The site considered here, on phosphoribosyl-ATP pyrophosphatase from Actinomycetota, poses a problem of mixed chemistry. Its helical surface places aromatic and aliphatic side chains among many glutamates, so a binder has to cover nonpolar groups while accommodating charges that are costly to strip of water. All structures and outcomes below come from computed predictions of the interface, with no affinity measured.

The target sequence is: MKTFESLFAELSEKAQTRPEGSLTVDELDKGTHFIGKKIIEEAGETWMAAEYEGADRTAEEMSQLLYHVQVMMIKHGLTLEDVYKHL

The starting design, a 68-residue minibinder, is: GRLTRERAENFIEQMLSKLPGELADKIYDYLISKFDEVEEAGTDDAVIAFLFLLMEVRDAVDEYVANQ

Folding the sequences together gives this model.
Amino acid sequence: MKTFESLFAELSEKAQTRPEGSLTVDELDKGTHFIGKKIIEEAGETWMAAEYEGADRTAEEMSQLLYHVQVMMIKHGLTLEDVYKHL
Amino acid sequence: GRLTRERAENFIEQMLSKLPGELADKIYDYLISKFDEVEEAGTDDAVIAFLFLLMEVRDAVDEYVANQ
């Protein structure tokens, strides 16, 4: 089962190895503005799901939101600790 | 998740469900016309703007219901 921590390790590896066709690499190359828009979109869709679409759809949208948050972390050289220390 | 027409229609219908029918219909038609523009534009910016519009409308609906 993938966790926030294991996903971050996976995405960090993709950023380093840059496999062809990687969505993560494409987003990193498009940059902070693009990644920021994806975060905003997923947050909005999470809200829509939470209001009227039920728990499973909400969790799916949350997982996609967390993915893009991690892409932003990698884009800016942030570690899990950098984020967790503010919890 | 993608903001599909089906998801948008369901959200709008449910958001407006506590309003009087004539008012709900007018707001529904307005919001659907705005979603048509989002589909035509096909950009992330249009989707984001539409999501903020939905948030503003939901606040207005909640205020209307609270003052009845």
């Amino acid at each position: 089962m993938k966790t926030f921590e294991s996903l971050f390790a996976e995405l960090s590896e993709k950023a380093q190895t840059r496999p062809e066709g990687s969505l993560t690499v494409d987003e990193l190359d498009k940059g902070t503005h693009f990644i920021g828009k994806k975060i905003i979109e997923e947050a909005g869709e999470t809200w829509m799901a939470a209001e009227y679409e039920g728990a499973d759809r909400t969790a799916e949208e949350m997982s996609q939101l967390l993915y893009h948050v991690q892409v932003m972390m990698i884009k800016h050289g942030l570690t899990l600790e950098d984020v967790y220390k503010h919890l | 998740g993608r903001l599909t027409r089906e998801r948008a229609e369901n959200f709008i219908e449910q958001m407006l469900s506590k309003l009087p029918g004539e008012l709900a219909d007018k707001i529904y038609d307005y919001l659907i016309s705005k979603f048509d523009e989002v589909e035509e534009a096909g950009t992330d910016d249009a989707v984001i703007a539409f999501l903020f519009l939905l948030m503003e409308v939901r606040d207005a609906v909640d205020e209307y219901v609270a003052n009845q």

The binder meets the target through its N-terminal loop and helices 1 and 3. Each trial makes one or more replacements in the reference, meaning the best design so far, and is compared with it. The starting design is the first reference.

## Trial 1: Q14K, S33A, D44S

Binder Q14, in helix 1, rests on target Y52, while S33, in helix 2, has no stable target contact. D44, in helix 3, lies against the similarly charged target E41. Next to the reference, the variant is predicted to bind worse. K14 still rests on Y52, and S44 contacts target K37 and hydrogen-bonds to E41. These contacts do not explain the loss, and the replacements are dropped.

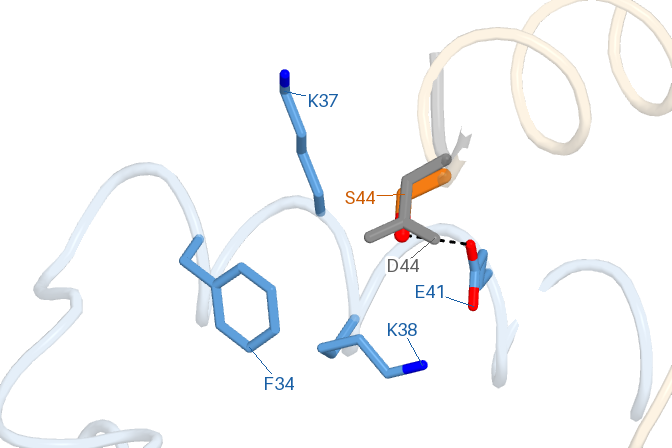
D44S, with the old side chain in gray, the new one in orange, and target F34, K37, K38 and E41 in blue. In every panel, a dashed line is a polar contact in that particular model; the text counts only contacts that most of the models share.

## Trial 2: M55P

Binder M55, in helix 3, lies against target W47. Adding M55P should make predicted binding far weaker. P55 still meets W47 and binder F52 reaches target I40, but binder L51 loses target M48 and binder R58 loses W47. Proline lacks the amide hydrogen that a helix needs, so it probably distorts this segment.

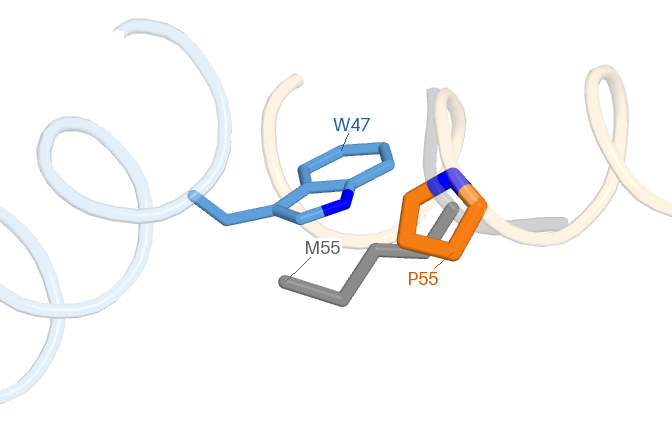
M55P beside target W47.

## Trial 3: M15L, D45T, L51G

Binder M15, in helix 1, grazes target Y52. In helix 3, D45 forms a salt bridge with target K37, and L51 covers target G44 and M48. In this model, the replacements appear to leave the binder worse at binding. L15 remains marginal, T45 loses the salt bridge, and G51 only brushes target W47. Binder F11 and D44 also lose packing against target E51 and E41, respectively. Losing the leucine's bulk or the charge pair could account for the result, but neither is isolated.

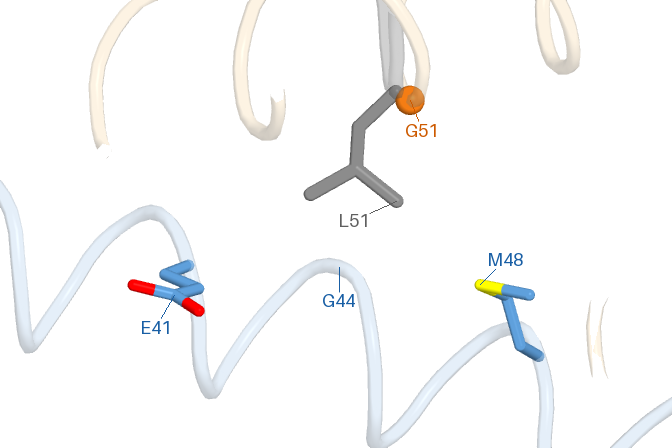
L51G with target E41, G44 and M48.

## Trial 4: Q14K

Binder Q14, which lies on target Y52, is now replaced alone. For the modelled complex, Q14K is roughly affinity-neutral and is not retained. Lysine keeps the Y52 contact, although binder D44 and I48 lose their packing against target E41. The methylene groups of either side chain can presumably lie against the ring.

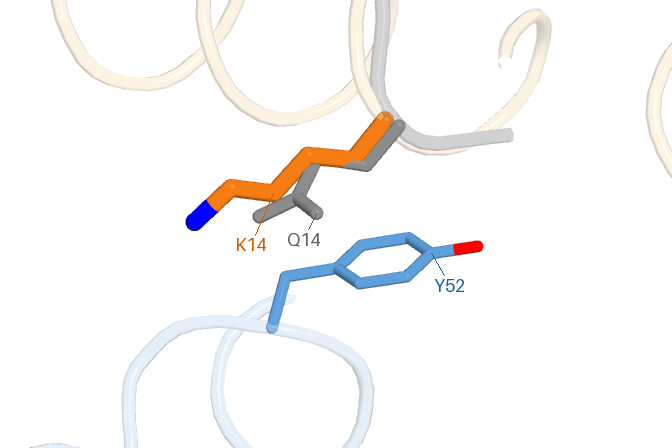
Q14K beside target Y52.

## Trial 5: R58K

Binder R58, in helix 3, leans on target W47 and forms a salt bridge with target E51. The R58K variant, by prediction, probably binds far more strongly. K58 lies against both W47 and E51 and hydrogen-bonds to target Y52, though the salt bridge is gone. In helix 1, binder Q14 gains a hydrogen bond to the Y52 backbone, and M15 settles against that tyrosine. Lysine keeps the charge in a smaller group, which may let both helices fit more closely around the aromatic patch. This variant becomes the reference.

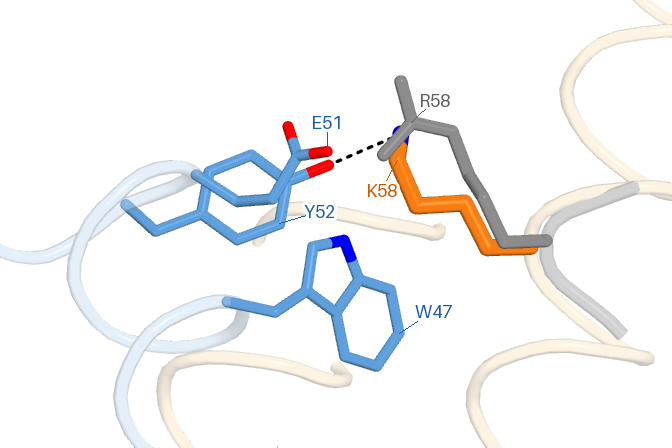
R58K with target W47, E51 and Y52.

## Trial 6: Q14K

In the new reference, binder Q14 both contacts target Y52 and hydrogen-bonds to its backbone. With Q14K included, the binder is expected to track the reference closely. K14 preserves both interactions, which again suggests that the added charge matters little here. Q14 stays.

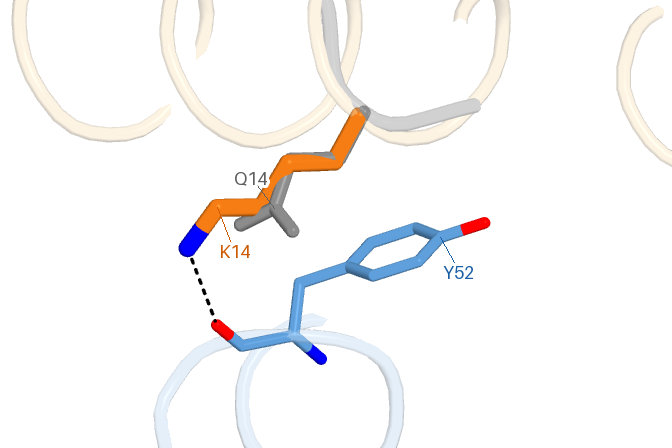
Q14K next to target Y52.

## Trial 7: F11Y, D45E, I48Q

Binder F11, in helix 1, sits among target W47, M48, E51 and Y52. In helix 3, D45 pairs with target K37, and I48 covers target K37, I40 and E41. Next to the reference, the variant is predicted to bind far worse. It cannot be placed reliably on the target, so its contacts are unknown. Polar groups at two nonpolar packing positions are a plausible cause, although no single replacement can be blamed.

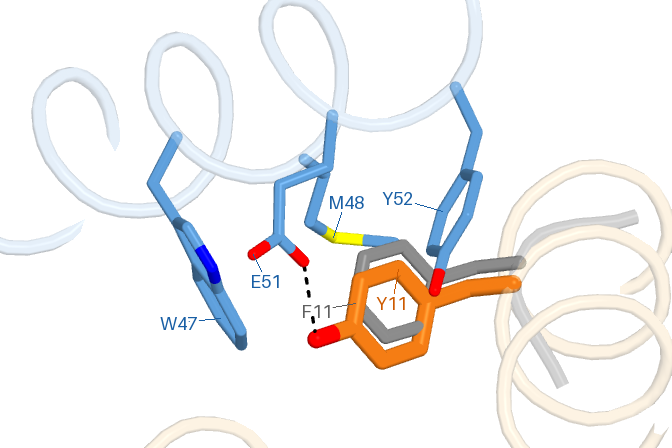
F11Y with target W47, M48, E51 and Y52.

## Trial 8: V47K

Binder V47, in helix 3, touches target E41. Adding V47K should make little difference to predicted binding. K47 keeps that contact and forms salt bridges with target E41 and E45. The cost of desolvating the charges and restraining a flexible chain may offset their attraction. The reference keeps valine.

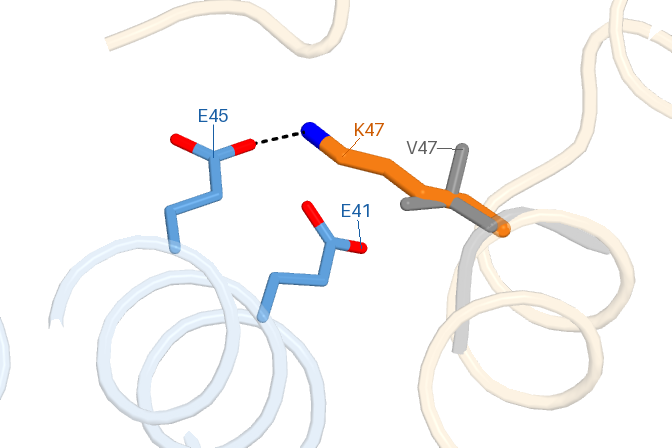
V47K with target E41 and E45.

## Trial 9: R2N, F11M, L51K

Binder R2, in the N-terminal loop, makes a backbone hydrogen bond to target E45. Binder F11 occupies the patch around target W47 and Y52, and binder L51 lies over target E41, G44 and M48. In this model, the replacements appear to leave the binder far worse at binding. No dependable bound arrangement emerges. Removing the aromatic ring and putting a charge at a packing position could each disrupt the nonpolar centre of the interface.

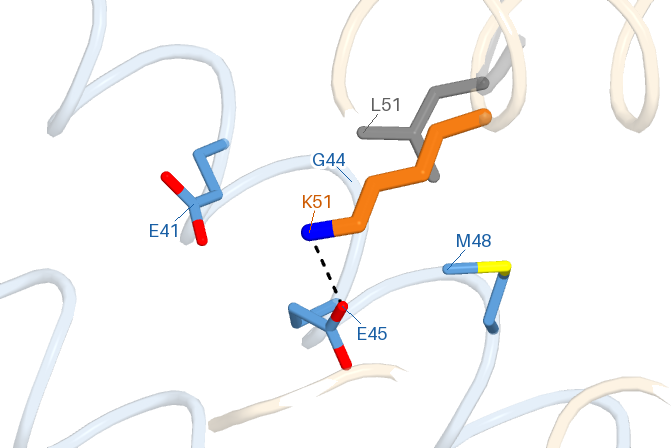
L51K with target E41, G44, E45 and M48.

## Trial 10: S17A, D44S, L51K

Binder S17, in helix 1, makes no lasting target contact. Binder D44 pairs with target K38 while lying against E41, and binder L51 covers target E41, G44 and M48. For the modelled complex, this combination is strongly affinity-reducing. S44 trades the K38 salt bridge for a hydrogen bond to E41. K51 still contacts G44 and M48, hydrogen-bonds to the E41 backbone and pairs with target E45. However, binder L3 loses its backbone bond to E45, and binder R7 its salt bridge with target E61. The lysine may disturb this polar network, although its effect is not isolated.

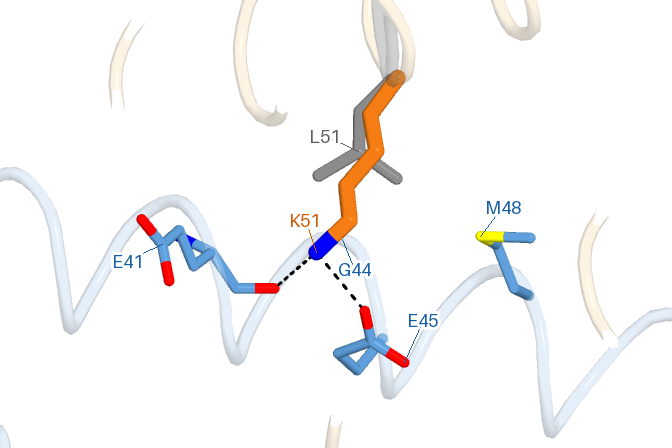
L51K among target E41, G44, E45 and M48.

## Trial 11: M55P

Binder M55, still against target W47, is replaced this time with K58 present. The M55P variant, as computed, probably binds less strongly. P55 retains the W47 contact, but binder D44 loses its salt bridge with target K38. A change so far along helix 3 is again consistent with backbone distortion.

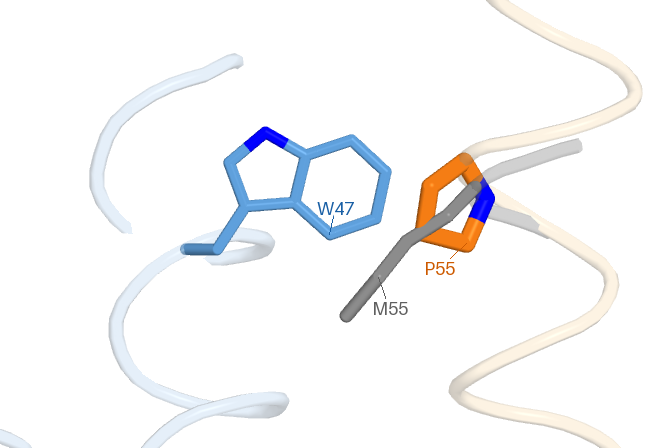
M55P next to target W47.

## Trial 12: V47H

Binder V47 rests against target E41. As long as V47H is included, the binder is expected to underperform the reference. H47 makes only glancing contact with E41. Its rigid, mostly uncharged ring may provide neither the packing of valine nor the charge pairing of lysine.

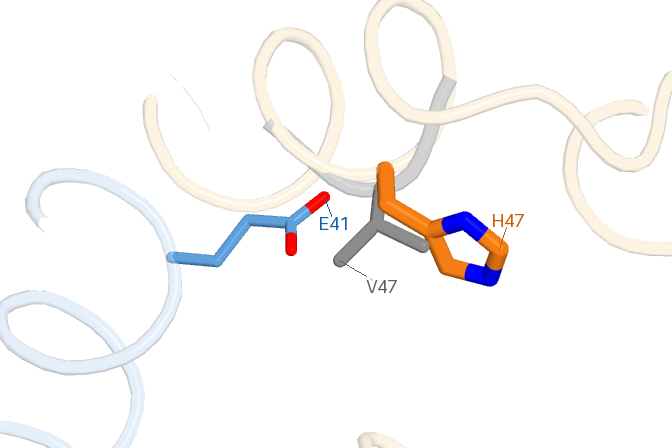
V47H beside target E41.

## Trial 13: L3Y

Binder L3, in the N-terminal loop, touches target M48 and hydrogen-bonds through its backbone to target E45. Next to the reference, the L3Y variant is predicted to bind far worse. Y3 lies against both residues, but the hydrogen bond is lost. The larger ring probably shifts the loop and may shield E45 from water without satisfying its charge.

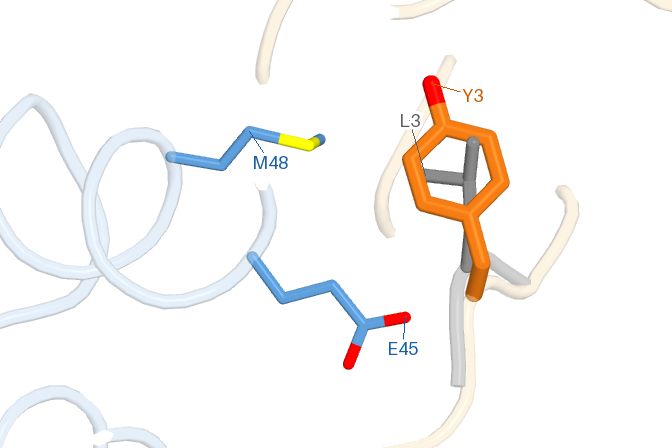
L3Y with target E45 and M48.

## Trial 14: D44S, V47K, D59S

All three positions lie in binder helix 3. D44 pairs with target K38 and, like V47, abuts target E41, whereas D59 has no persistent target contact. Adding these replacements should make predicted binding tighter. S44 contacts target K37 and hydrogen-bonds to E41, K47 pairs with target E41 and E45, and S59 stays unengaged. Binder L3 loses its backbone bond to E45, and binder K58 its packing against target E51. Removing two acids and adding a base plausibly suits this acidic surface. V47K alone is neutral and D44S also occurs in losing variants, so the credit goes to the set, which enters the reference.

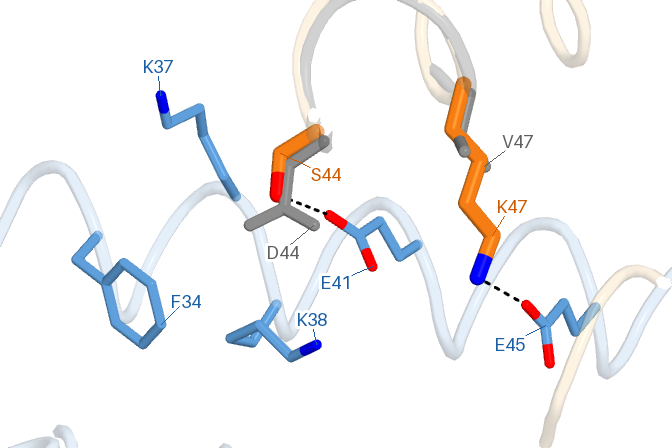
D44S and V47K with target F34, K37, K38, E41 and E45.

## Trial 15: M15G, S44E, I48M

Binder M15 rests on target Y52, binder S44 hydrogen-bonds to target E41, and binder I48 spans target K37, I40 and E41. In this model, the replacements appear to leave the binder far worse at binding. G15 scarcely reaches Y52, and binder Q14 loses its bond to that residue's backbone. E44 puts a negative charge near E41, while the new methionine keeps only K37 and I40. Lost packing and renewed repulsion probably outweigh the contact and salt bridge that binder K58 gains with target E51.

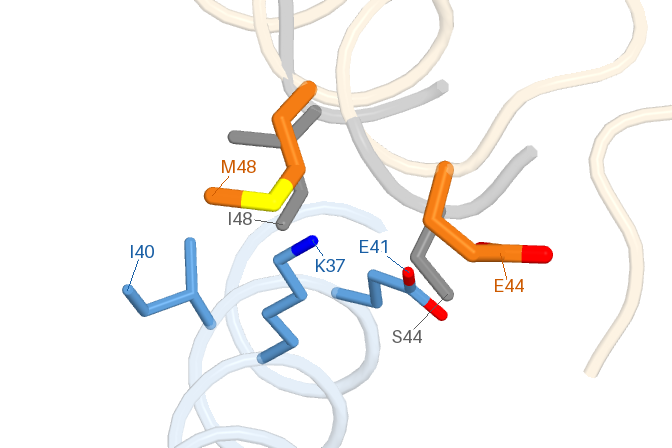
I48M and S44E with target K37, I40 and E41.

## Trial 16: F11S

Binder F11 is surrounded by target W47, M48, E51 and Y52. For the modelled complex, F11S is a strongly affinity-reducing change. S11 reaches only M48 and Y52. Binder R7 moves onto M48, but binder L51 and L54 lose it, and R2 loses its backbone bond to target E45. The phenyl ring thus appears both to fill this patch and to support the packing around it.

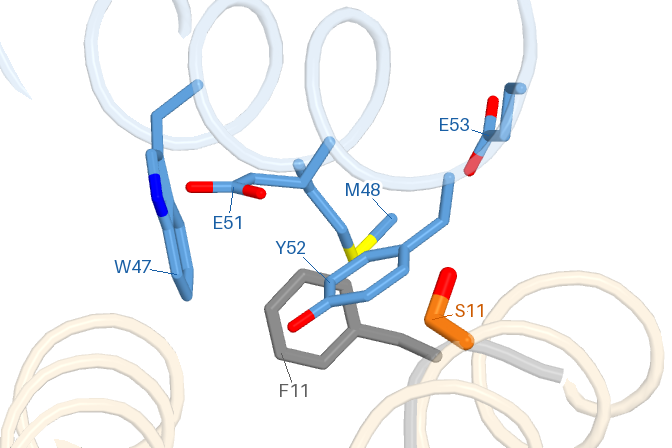
F11S with target W47, M48, E51, Y52 and E53.

## Trial 17: K47E

Binder K47 forms salt bridges with target E41 and E45. The K47E variant is predicted to bind less strongly. E47 still touches E41 but now faces both glutamates with a like charge. Repulsion is the likely cause, and recovery of the backbone bond from binder L3 to E45 does not appear to compensate. K47 stays.

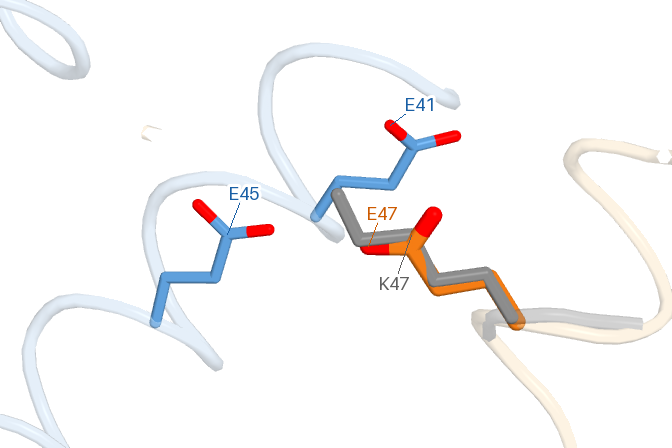
K47E with target E41 and E45.

## The resulting design

The best design is that of trial 14, which carries D44S, V47K, R58K and D59S. It is predicted to bind far better than the starting design, with a confidently modelled interface.

Its sequence is: GRLTRERAENFIEQMLSKLPGELADKIYDYLISKFDEVEEAGTSDAKIAFLFLLMEVKSAVDEYVANQ

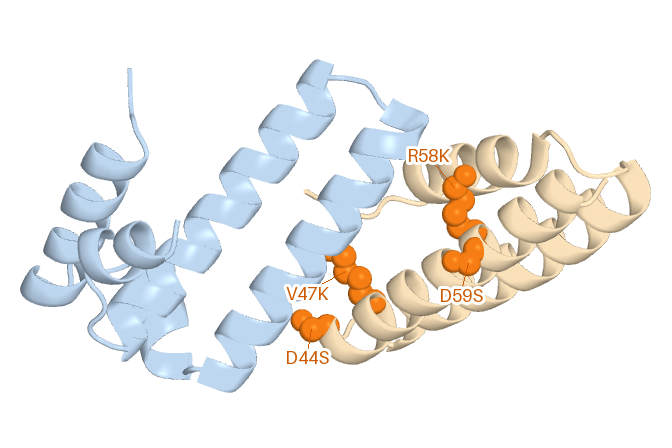
The whole final complex, with the target in pale blue, the binder in pale orange, and side chains that differ from the start as orange spheres.

The predictions favor a nonpolar centre over target W47, M48 and Y52, built from the binder's aromatic F11 together with L3, M15, L51, L54 and M55. Binder I48 extends this packing toward target I40. Evidence for positions 15, 48 and 51 comes only from combined replacements, and L54 is untested. Beside the aromatic patch, lysine is strongly preferred to arginine at binder position 58, whereas position 14 accepts glutamine or lysine.

Around that centre, the predictions favor polar and basic groups facing the target's glutamates. Binder S44 and K47, introduced together with S59, engage target E41 and E45. The design also retains the N-terminal backbone hydrogen bonds of G1 and R2, the salt bridges from binder R7 to target E45, E53 and E61, and that from binder D45 to target K37. The predictions disfavor proline at binder position 55, serine at 11, tyrosine at 3, and histidine or glutamate at 47, as well as combinations that remove nonpolar bulk or add polar groups at 48 or 51.